This target presents a chemically mixed surface. Strands of a β-sheet expose aromatic and aliphatic side chains, while threonines, backbone groups and charged residues lie among and around them. A binder has to cover the greasy part without stranding the polar part. The target is a DUF4440 domain-containing protein, shown here as a sequence that may be one domain of it.

Target sequence: MDQSLVDRMWEYLNAGLAMDVEALDALYDPEFENVRFDGAGQVVTLVKEQFMARFRAVRAQGQRVGETLDDVSFLTTSEYGGQGTIVMRRAEEGVPVLYTFVWRREQGRWTTLVREFTFEQDLSGLLAMVRAAG

The binder is a 78-residue minibinder that meets the sheet with two helices and the loop after them.

Starting binder sequence: RSSFAYYVFAFIHKLKNGSPEDLKFTFEFLKENGYKLTEEDRSYFSEETLEEIAKEEGNPEVAKRVKVFKELLEEYEE

Structure prediction before any mutation:
């Protein structure tokens, strides 16, 4: 387990919990994609613009996207070709979710979150929102 | 836009850039939560395709991950 990548993940998660939109904007790669899968074989791809728009909207309403990080577990890390991969498990309202985050390393630092793959239970609500917006 | 294509993409990343532990945790999660790997999903991970990935990368660690993945895929029951 690479502790420097784990520490960077905590910085990212805490920035999200604090609604630190400027910090989040700086760490997401411009071409960041989050591919999410559910148990019924549904898939959705979200991009940086969608993530940032949500964070900005929620903060403008005086609200937060989450309340705690007590359910977070880091399972493993790996590094190849200047990228680090970290696998994280959560239990969101008792429902397990598995995350994979990919970070770019530059000059010994984890600078940029470049990709996420997320397995969760049910994407039906999110898919409805995405299709209505399009 | 096919959901199937994105499953393949996630596993190809883990084969090329992940670890044996990453693959094991991913398959454990799929089993715990009743995920089904369809016959079409399995067809994208043919012996020929996996060997091409291992050779194309030229990295012994990728070949090791391909071996682990094949074992996990063979053991996976719906």
């Amino acid at each position: 387990m690479d502790q420097s990548l784990v520490d960077r993940m905590w910085e990212y998660l805490n920035a999200g919990l604090a609604m630190d939109v400027e910090a989040l904007d700086a760490l997401y790669d411009p071409e960041f994609e989050n591919v999410r899968f559910d148990g019924a074989g549904q898939v959705v791809t979200l991009v940086k613009e969608q993530f940032m728009a949500r964070f900005r909207a929620v903060r403008a309403q005086g609200q937060r996207v989450g309340e705690t990080l007590d359910d977070v577990s880091f399972l493993t890390t790996s590094e190849y070709g200047g990228q680090g991969t970290i696998v994280m498990r959560r239990a969101e309202e008792g429902v397990p979710v598995l995350y994979t985050f990919v970070w770019r390393r530059e000059q010994g630092r984890w600078t940029t979150l470049v990709r996420e793959f997320t397995f969760e239970q049910d994407l039906s609500g999110l898919l409805a929102m995405v299709r209505a917006a399009g | 836009r096919s959901s199937f294509a994105y499953y393949v993409f996630a596993f190809i990343h883990k084969l090329k850039n992940g670890s044996p532990e990453d693959l094991k945790f991913t398959f454990e999660f799929l089993k715990e939560n009743g995920y089904k790997l369809t016959e079409e999903d399995r067809s994208y991970f043919s012996e020929e395709t996996l060997e091409e990935i291992a050779k194309e990368e030229g990295n012994p660690e990728v070949a090791k991950r391909v071996k682990v993945f094949k074992e996990l895929l063979e053991e996976y029951e719906e």

On the target, F37, F117 and F119 form an aromatic patch, with V43, V87, V97 and L98 adding aliphatic surface. E33, R89 and R115 bring charge, and T85, T100 and the backbone of G41 and E120 offer hydrogen-bonding partners. Every structure here is a computed model, and whether an edit helps, hurts or changes nothing is likewise a computed judgment, not a measurement.

## D22S

In the starting design, binder D22 on helix 2 lies against target V87. The edit swaps this acid for a small, neutral serine.

The edit is predicted to be highly damaging, and the starting design remains the running best. The model no longer settles on a reliable placement, so S22 has no contacts to interpret. The V87 contact alone does not explain so large a loss; the missing negative charge may matter.

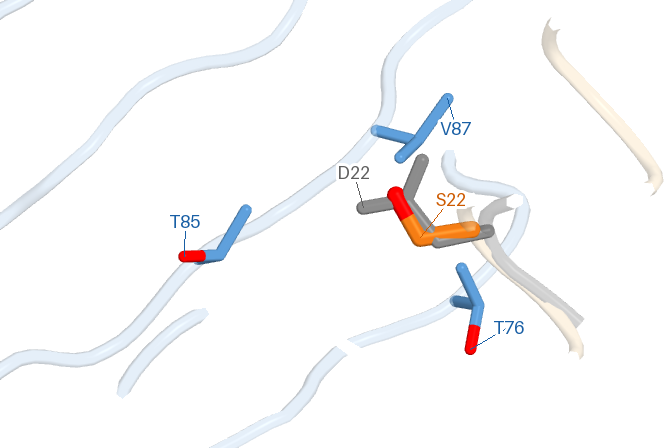
Close-up of D22S, old side chain in gray and new one in orange, with target residues T76, T85 and V87 in blue. Dashes in these pictures mark polar contacts in a single prediction; the discussion ignores those that don't recur across predictions.

## S3A/E21K

Binder S3, on helix 1, uses its side chain to hydrogen-bond to the backbone of target G41. Binder E21, on helix 2, rests against target T76. Here S3 becomes alanine and E21 becomes lysine.

Together the edits are expected to reduce affinity severely, so neither is kept. No dependable arrangement of the complex emerges. Alanine cannot make the serine's hydrogen bond, which is a plausible cause, but the charge reversal at position 21 came with it and the two cannot be separated here.

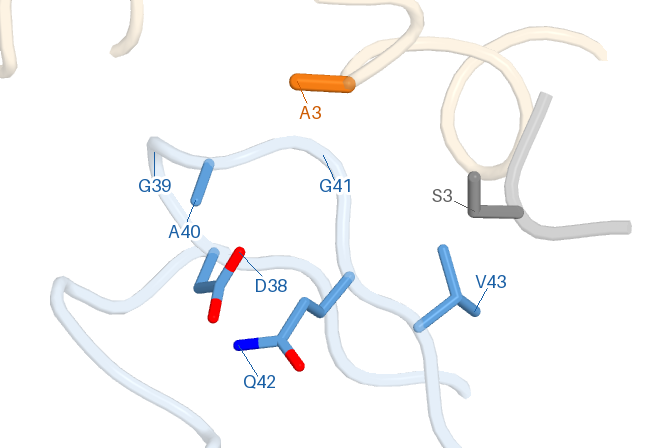
Close-up of S3A laid onto the earlier design's pose, with target residues D38, G39, A40, G41, Q42 and V43.

## Y6A

Binder Y6 sits on helix 1 and covers target F37 and V43. The edit cuts this large aromatic side chain back to a methyl group.

The design outperforms its parent in silico by a clear margin, and Y6A is carried forward in the new running best. A6 still meets V43 but gives up F37. Fewer contacts do not explain a gain; perhaps the smaller side chain relieves crowding.

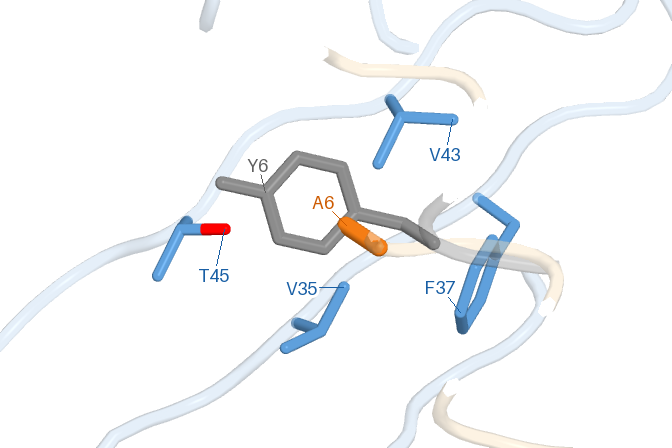
Close-up of Y6A, with target residues V35, F37, V43 and T45.

## S3V/Y35E

In the running best, binder S3 only grazes target V43. Binder Y35, in the loop after helix 2, lies against D38, G39 and F119 of the target, and its side chain hydrogen-bonds to the backbone of E120. The edits put valine at 3 and glutamate at 35.

This pair is predicted to destabilize the complex strongly, and the running best stands. The modelled interface loses its definition. Glutamate lacks the tyrosine's aromatic ring and adds negative charge near target E120, a likely problem, though S3V may contribute.

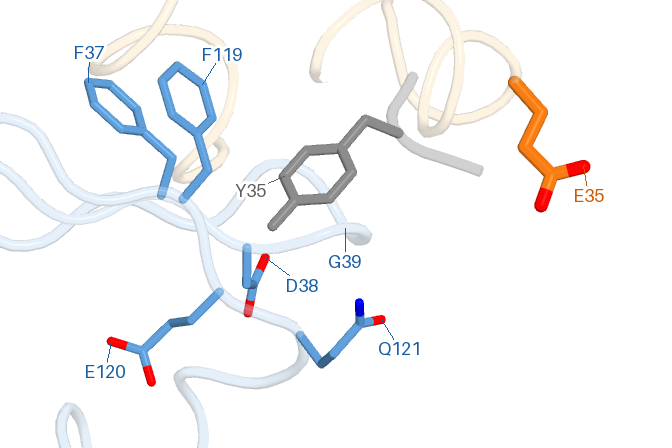
Close-up of Y35E laid onto the earlier design's pose, with target residues F37, D38, G39, F119, E120 and Q121.

## T26V

Binder T26, on helix 2, contacts target F119. Valine is close to threonine in size but has no hydroxyl.

The edit is predicted to weaken binding greatly and is dropped. The model gives no trustworthy position for V26. Since the threonine shows no hydrogen bond to the target, the contacts do not account for the size of the loss.

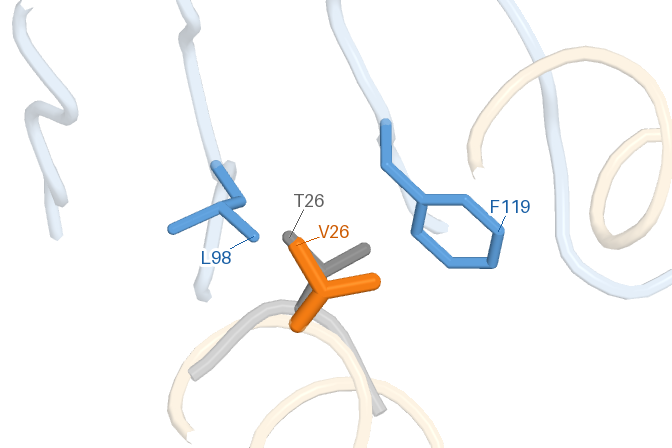
Close-up of T26V, with target residues L98 and F119.

## G18H/N33H

Binder G18, in the loop between the helices, comes just within reach of target S78. Binder N33, on helix 2, lies against target Q121 and hydrogen-bonds to it. Both become histidine.

The double edit underperforms in silico by a wide margin, leaving the running best unchanged. No clear binding arrangement survives. Histidine is far bulkier than glycine and differs in shape from asparagine, so either site could be responsible.

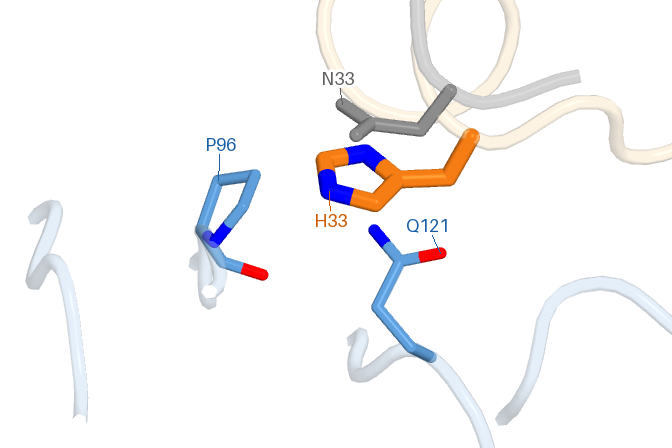
Close-up of N33H laid onto the earlier design's pose, with target residues P96 and Q121.

## F25I/T26V

Binder F25, on helix 2, covers target L75 and T76, while its neighbor T26 touches F119. The edits place isoleucine at 25 and valine at 26.

The pair is predicted to be severely damaging, and neither edit is retained. This time the local contacts persist: I25 keeps L75 and T76 and adds L98, and V26 still meets F119. Elsewhere, binder H13 loses its hydrogen bond to T85 and D22 loses V87. Because T26V alone was also predicted to be very harmful, it is the likelier culprit.

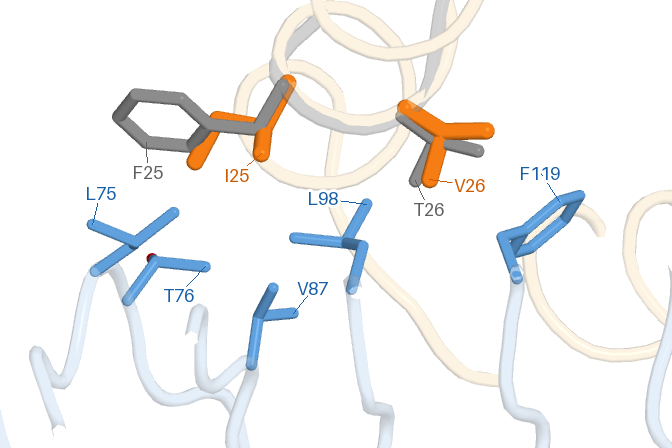
Close-up of F25I/T26V, with target residues L75, T76, V87, L98 and F119.

## Y7W/F25I

Binder Y7, on helix 1, lies against target F37, and F25 again covers L75 and T76. Tyrosine becomes tryptophan, and phenylalanine becomes isoleucine.

Binding is predicted to be essentially unchanged; the edits are tolerated but not adopted. W7 reaches both F37 and F119, and I25 touches L75, T76 and L98, while Y35 gives up F119. Each site keeps a sizeable hydrophobic side chain, which probably explains the tolerance.

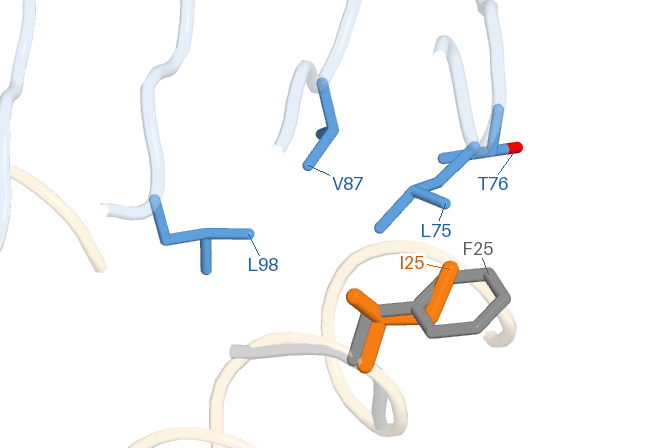
Close-up of F25I, with target residues L75, T76, V87 and L98.

## S3V/N17L

Binder S3 has only a light contact with target V43. Binder N17, near the end of helix 1, hydrogen-bonds through its own backbone to S78. The edits make both side chains aliphatic.

The design is expected to show reduced affinity, a plain setback, and the running best holds. V3 skims A40 and G41, and L17 skims Q83 and T85. The N17 backbone bond to S78 disappears, as do H13's bond to T85 and Y35's contact with F119. Losing polar contacts for weak greasy ones fits the decline, but the two edits cannot be told apart.

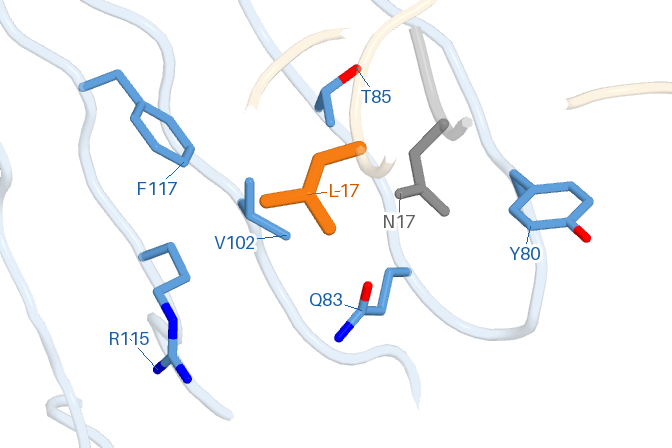
Close-up of N17L, with target residues Y80, Q83, T85, V102, R115 and F117.

## A10V

Binder A10, on helix 1, faces target F37 and F117. Valine keeps the site nonpolar and adds a little bulk.

The edit is predicted to be neutral, so alanine stays in the running best. V10 holds both phenylalanines and also reaches F119. A slightly larger hydrophobic side chain evidently suits the aromatic patch in the model, without a predicted gain.

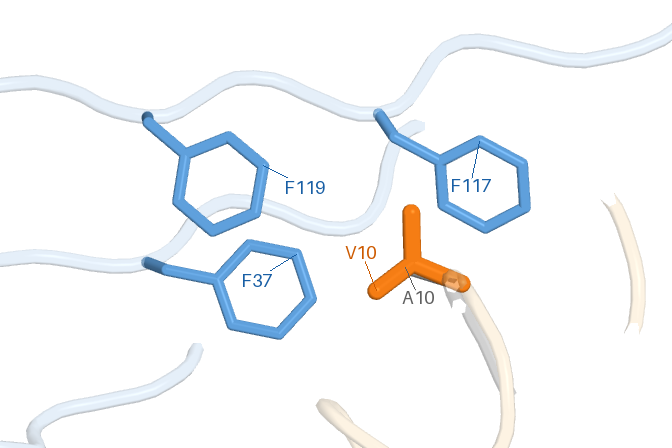
Close-up of A10V, with target residues F37, F117 and F119.

## K16R

Binder K16, on helix 1, lies at the fringe and comes only marginally near target Y80. Arginine replaces lysine.

Predicted binding holds level, and the edit is not carried forward. R16 has the same marginal contact with Y80. The positive charge is preserved at a site that does little, so a flat result is unsurprising.

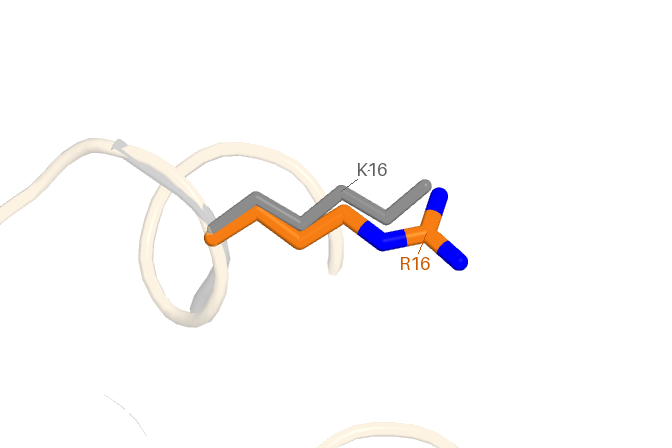
Close-up of K16R, where no target residue is close enough to be drawn.

## A6Y/T26K

Binder A6 meets target V43, and T26 meets F119. The edits restore the original tyrosine at 6 and put lysine at 26.

The combination is predicted to destabilize the complex severely, and the running best is kept. The model finds no well-defined interface. Tyrosine at 6 was accommodated in the starting design, so suspicion falls more on lysine, whose charge suits the face of F119 poorly, or on the combination.

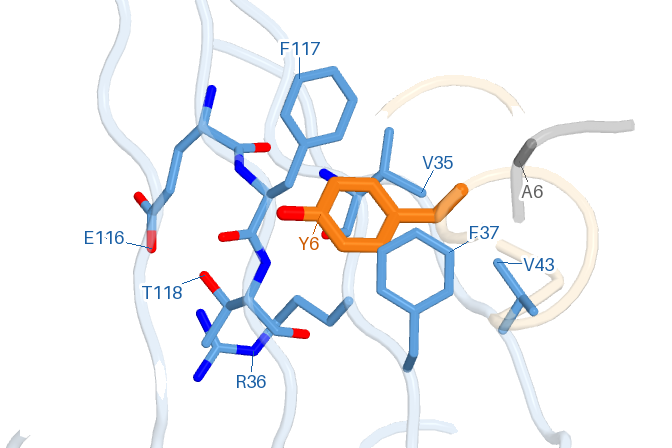
Close-up of A6Y laid onto the earlier design's pose, with target residues V35, R36, F37, V43, E116, F117 and T118.

## E21K

Binder E21 rests against target T76. This edit tests the charge reversal by itself.

It is predicted to be tolerated, with no meaningful change, and glutamate remains. K21 keeps the T76 contact, and T26 gains L98. Either charge seems acceptable beside a neutral threonine. That shifts suspicion for the earlier S3A/E21K failure toward S3A, although that pair was built with Y6 still present.

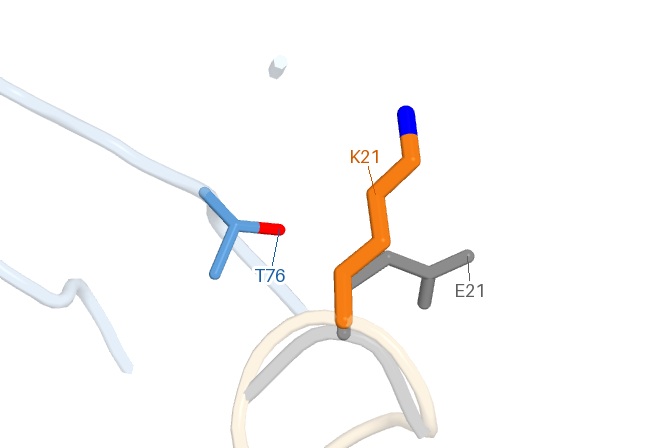
Close-up of E21K, with target residue T76.

## A10S/N17D

Binder A10 faces target F37 and F117, and N17 makes its backbone hydrogen bond to S78. Serine goes in at 10 and aspartate at 17.

The pair is expected to reduce affinity drastically and is set aside. The modelled complex loses any reliable arrangement. Serine brings polarity to an aromatic patch and aspartate brings new charge; either could hurt, and the result does not say which does.

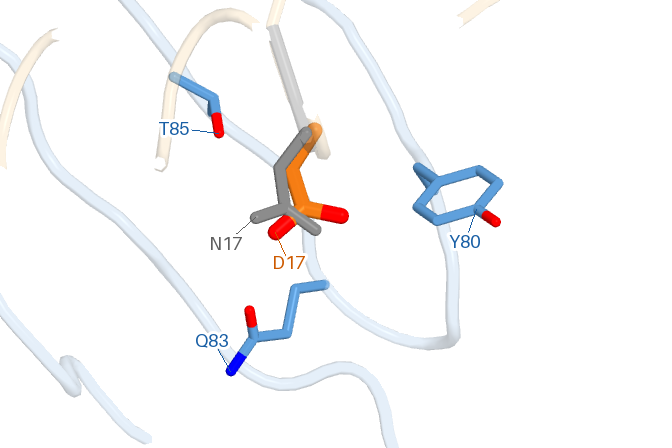
Close-up of N17D, with target residues Y80, Q83 and T85.

## D22I/G34H

Binder D22 contacts target V87, while G34, in the loop after helix 2, has no steady target contact. They become isoleucine and histidine.

The design is predicted to bind less well, by a plain margin, so the running best carries on. I22 touches T85 as well as V87, and H34 brushes G39, but H13 loses its hydrogen bond to T85. Added hydrophobic contact does not pay here. As with D22S, an acid is lost, though G34H may share the blame.

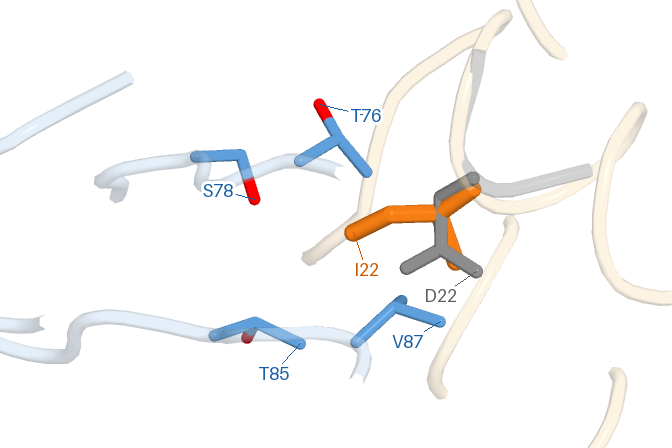
Close-up of D22I, with target residues T76, S78, T85 and V87.

## F9E/A10V

Binder F9, on helix 1, lies against target R115 and F117. Its neighbor A10 covers F37 and F117. The edits introduce glutamate at 9 and valine at 10.

Together they are predicted to strengthen binding by a large margin, and both enter the new running best. E9 forms a salt bridge with R115 and still touches F117, though it sits near the like-charged E33. V10 keeps F37 and F117, binder R1 gains a salt bridge with E33, and Y35 gains F37. Since A10V alone was neutral, the gain probably depends on F9E, where an acid answers R115, or on the pairing.

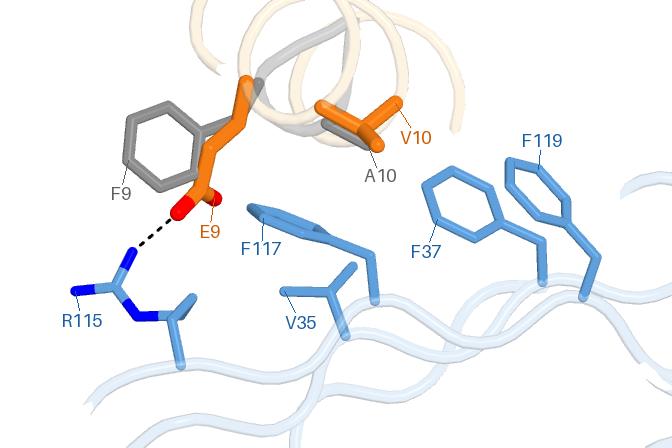
Close-up of F9E/A10V, with target residues V35, F37, R115, F117 and F119.

## S3V/Y35F

Binder S3 lightly touches target G41 and V43. Y35 lies against F37, D38, G39 and F119, with its side chain hydrogen-bonded to the backbone of E120. Valine replaces the serine, and phenylalanine replaces the tyrosine.

The edits are predicted to be extremely damaging, and neither is accepted. No credible placement remains. Phenylalanine keeps the ring but cannot make the hydrogen bond to E120, a likely cause, with S3V a possible accomplice.

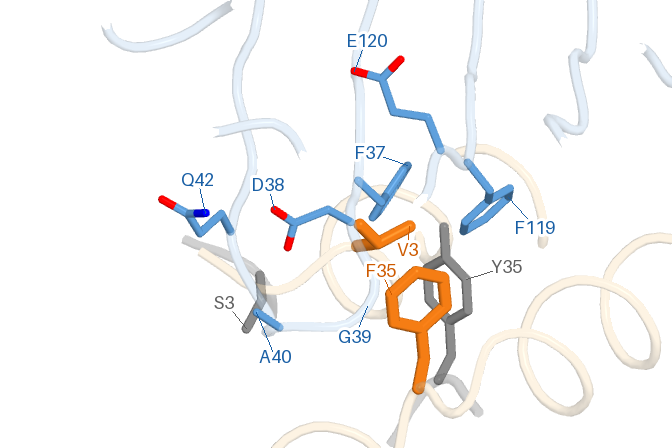
Close-up of Y35F/S3V laid onto the earlier design's pose, with target residues F37, D38, G39, A40, Q42, F119 and E120.

## The overall best

The best design overall is the one carrying Y6A, F9E and A10V, and it is predicted to bind far better than the starting design.

Final binder sequence: RSSFAAYVEVFIHKLKNGSPEDLKFTFEFLKENGYKLTEEDRSYFSEETLEEIAKEEGNPEVAKRVKVFKELLEEYEE

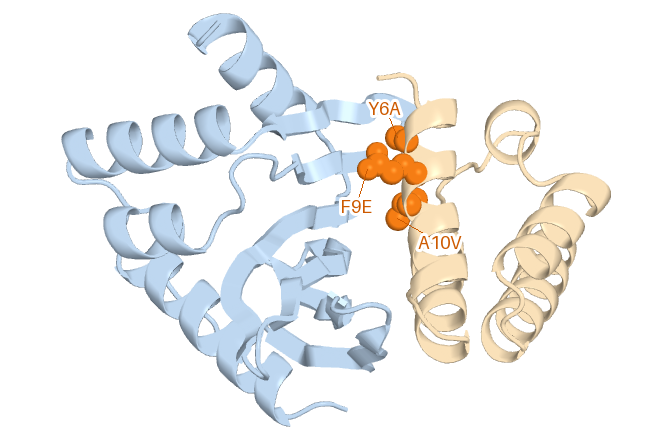
The whole final complex, target in pale blue and binder in pale orange, with the side chains that differ from the start as orange spheres.

## What this target wants from a binder

The predictions favor a binder that fits side-chain size and polarity to each patch. Over F37, F117 and F119, helix 1 does well with a large aromatic at 7, where tyrosine and tryptophan both serve, and a small hydrophobic at 10, either alanine or valine. Serine at 10 is best avoided, though it was tried only alongside N17D. At 6, alanine is preferred to tyrosine.

At 9, the predictions favor glutamate facing R115, with the caution that its gain arrived together with A10V. R1 pairing with E33 is a useful complement in the final model.

On helix 2, position 25 calls for a hydrophobic side chain: phenylalanine works, and isoleucine was tolerated alongside Y7W. F29 and L30 also cover hydrophobic surface, including F119, but were never varied. Position 26 should stay threonine, since valine alone was predicted to be very harmful and lysine failed in company. Position 22 should stay aspartate; neither serine nor, paired with G34H, isoleucine replaced it well.

In the loop, Y35 seems to need both its ring and its hydroxyl, although both replacements came with S3V. Keeping S3, N17 and N33 is the cautious choice, because their edits failed only in combinations. Positions 16 and 21 are more forgiving: the first accepts either basic residue, the second either charge. Above all, the predictions advise against trading polar contacts for extra greasy ones at the edges of the sheet.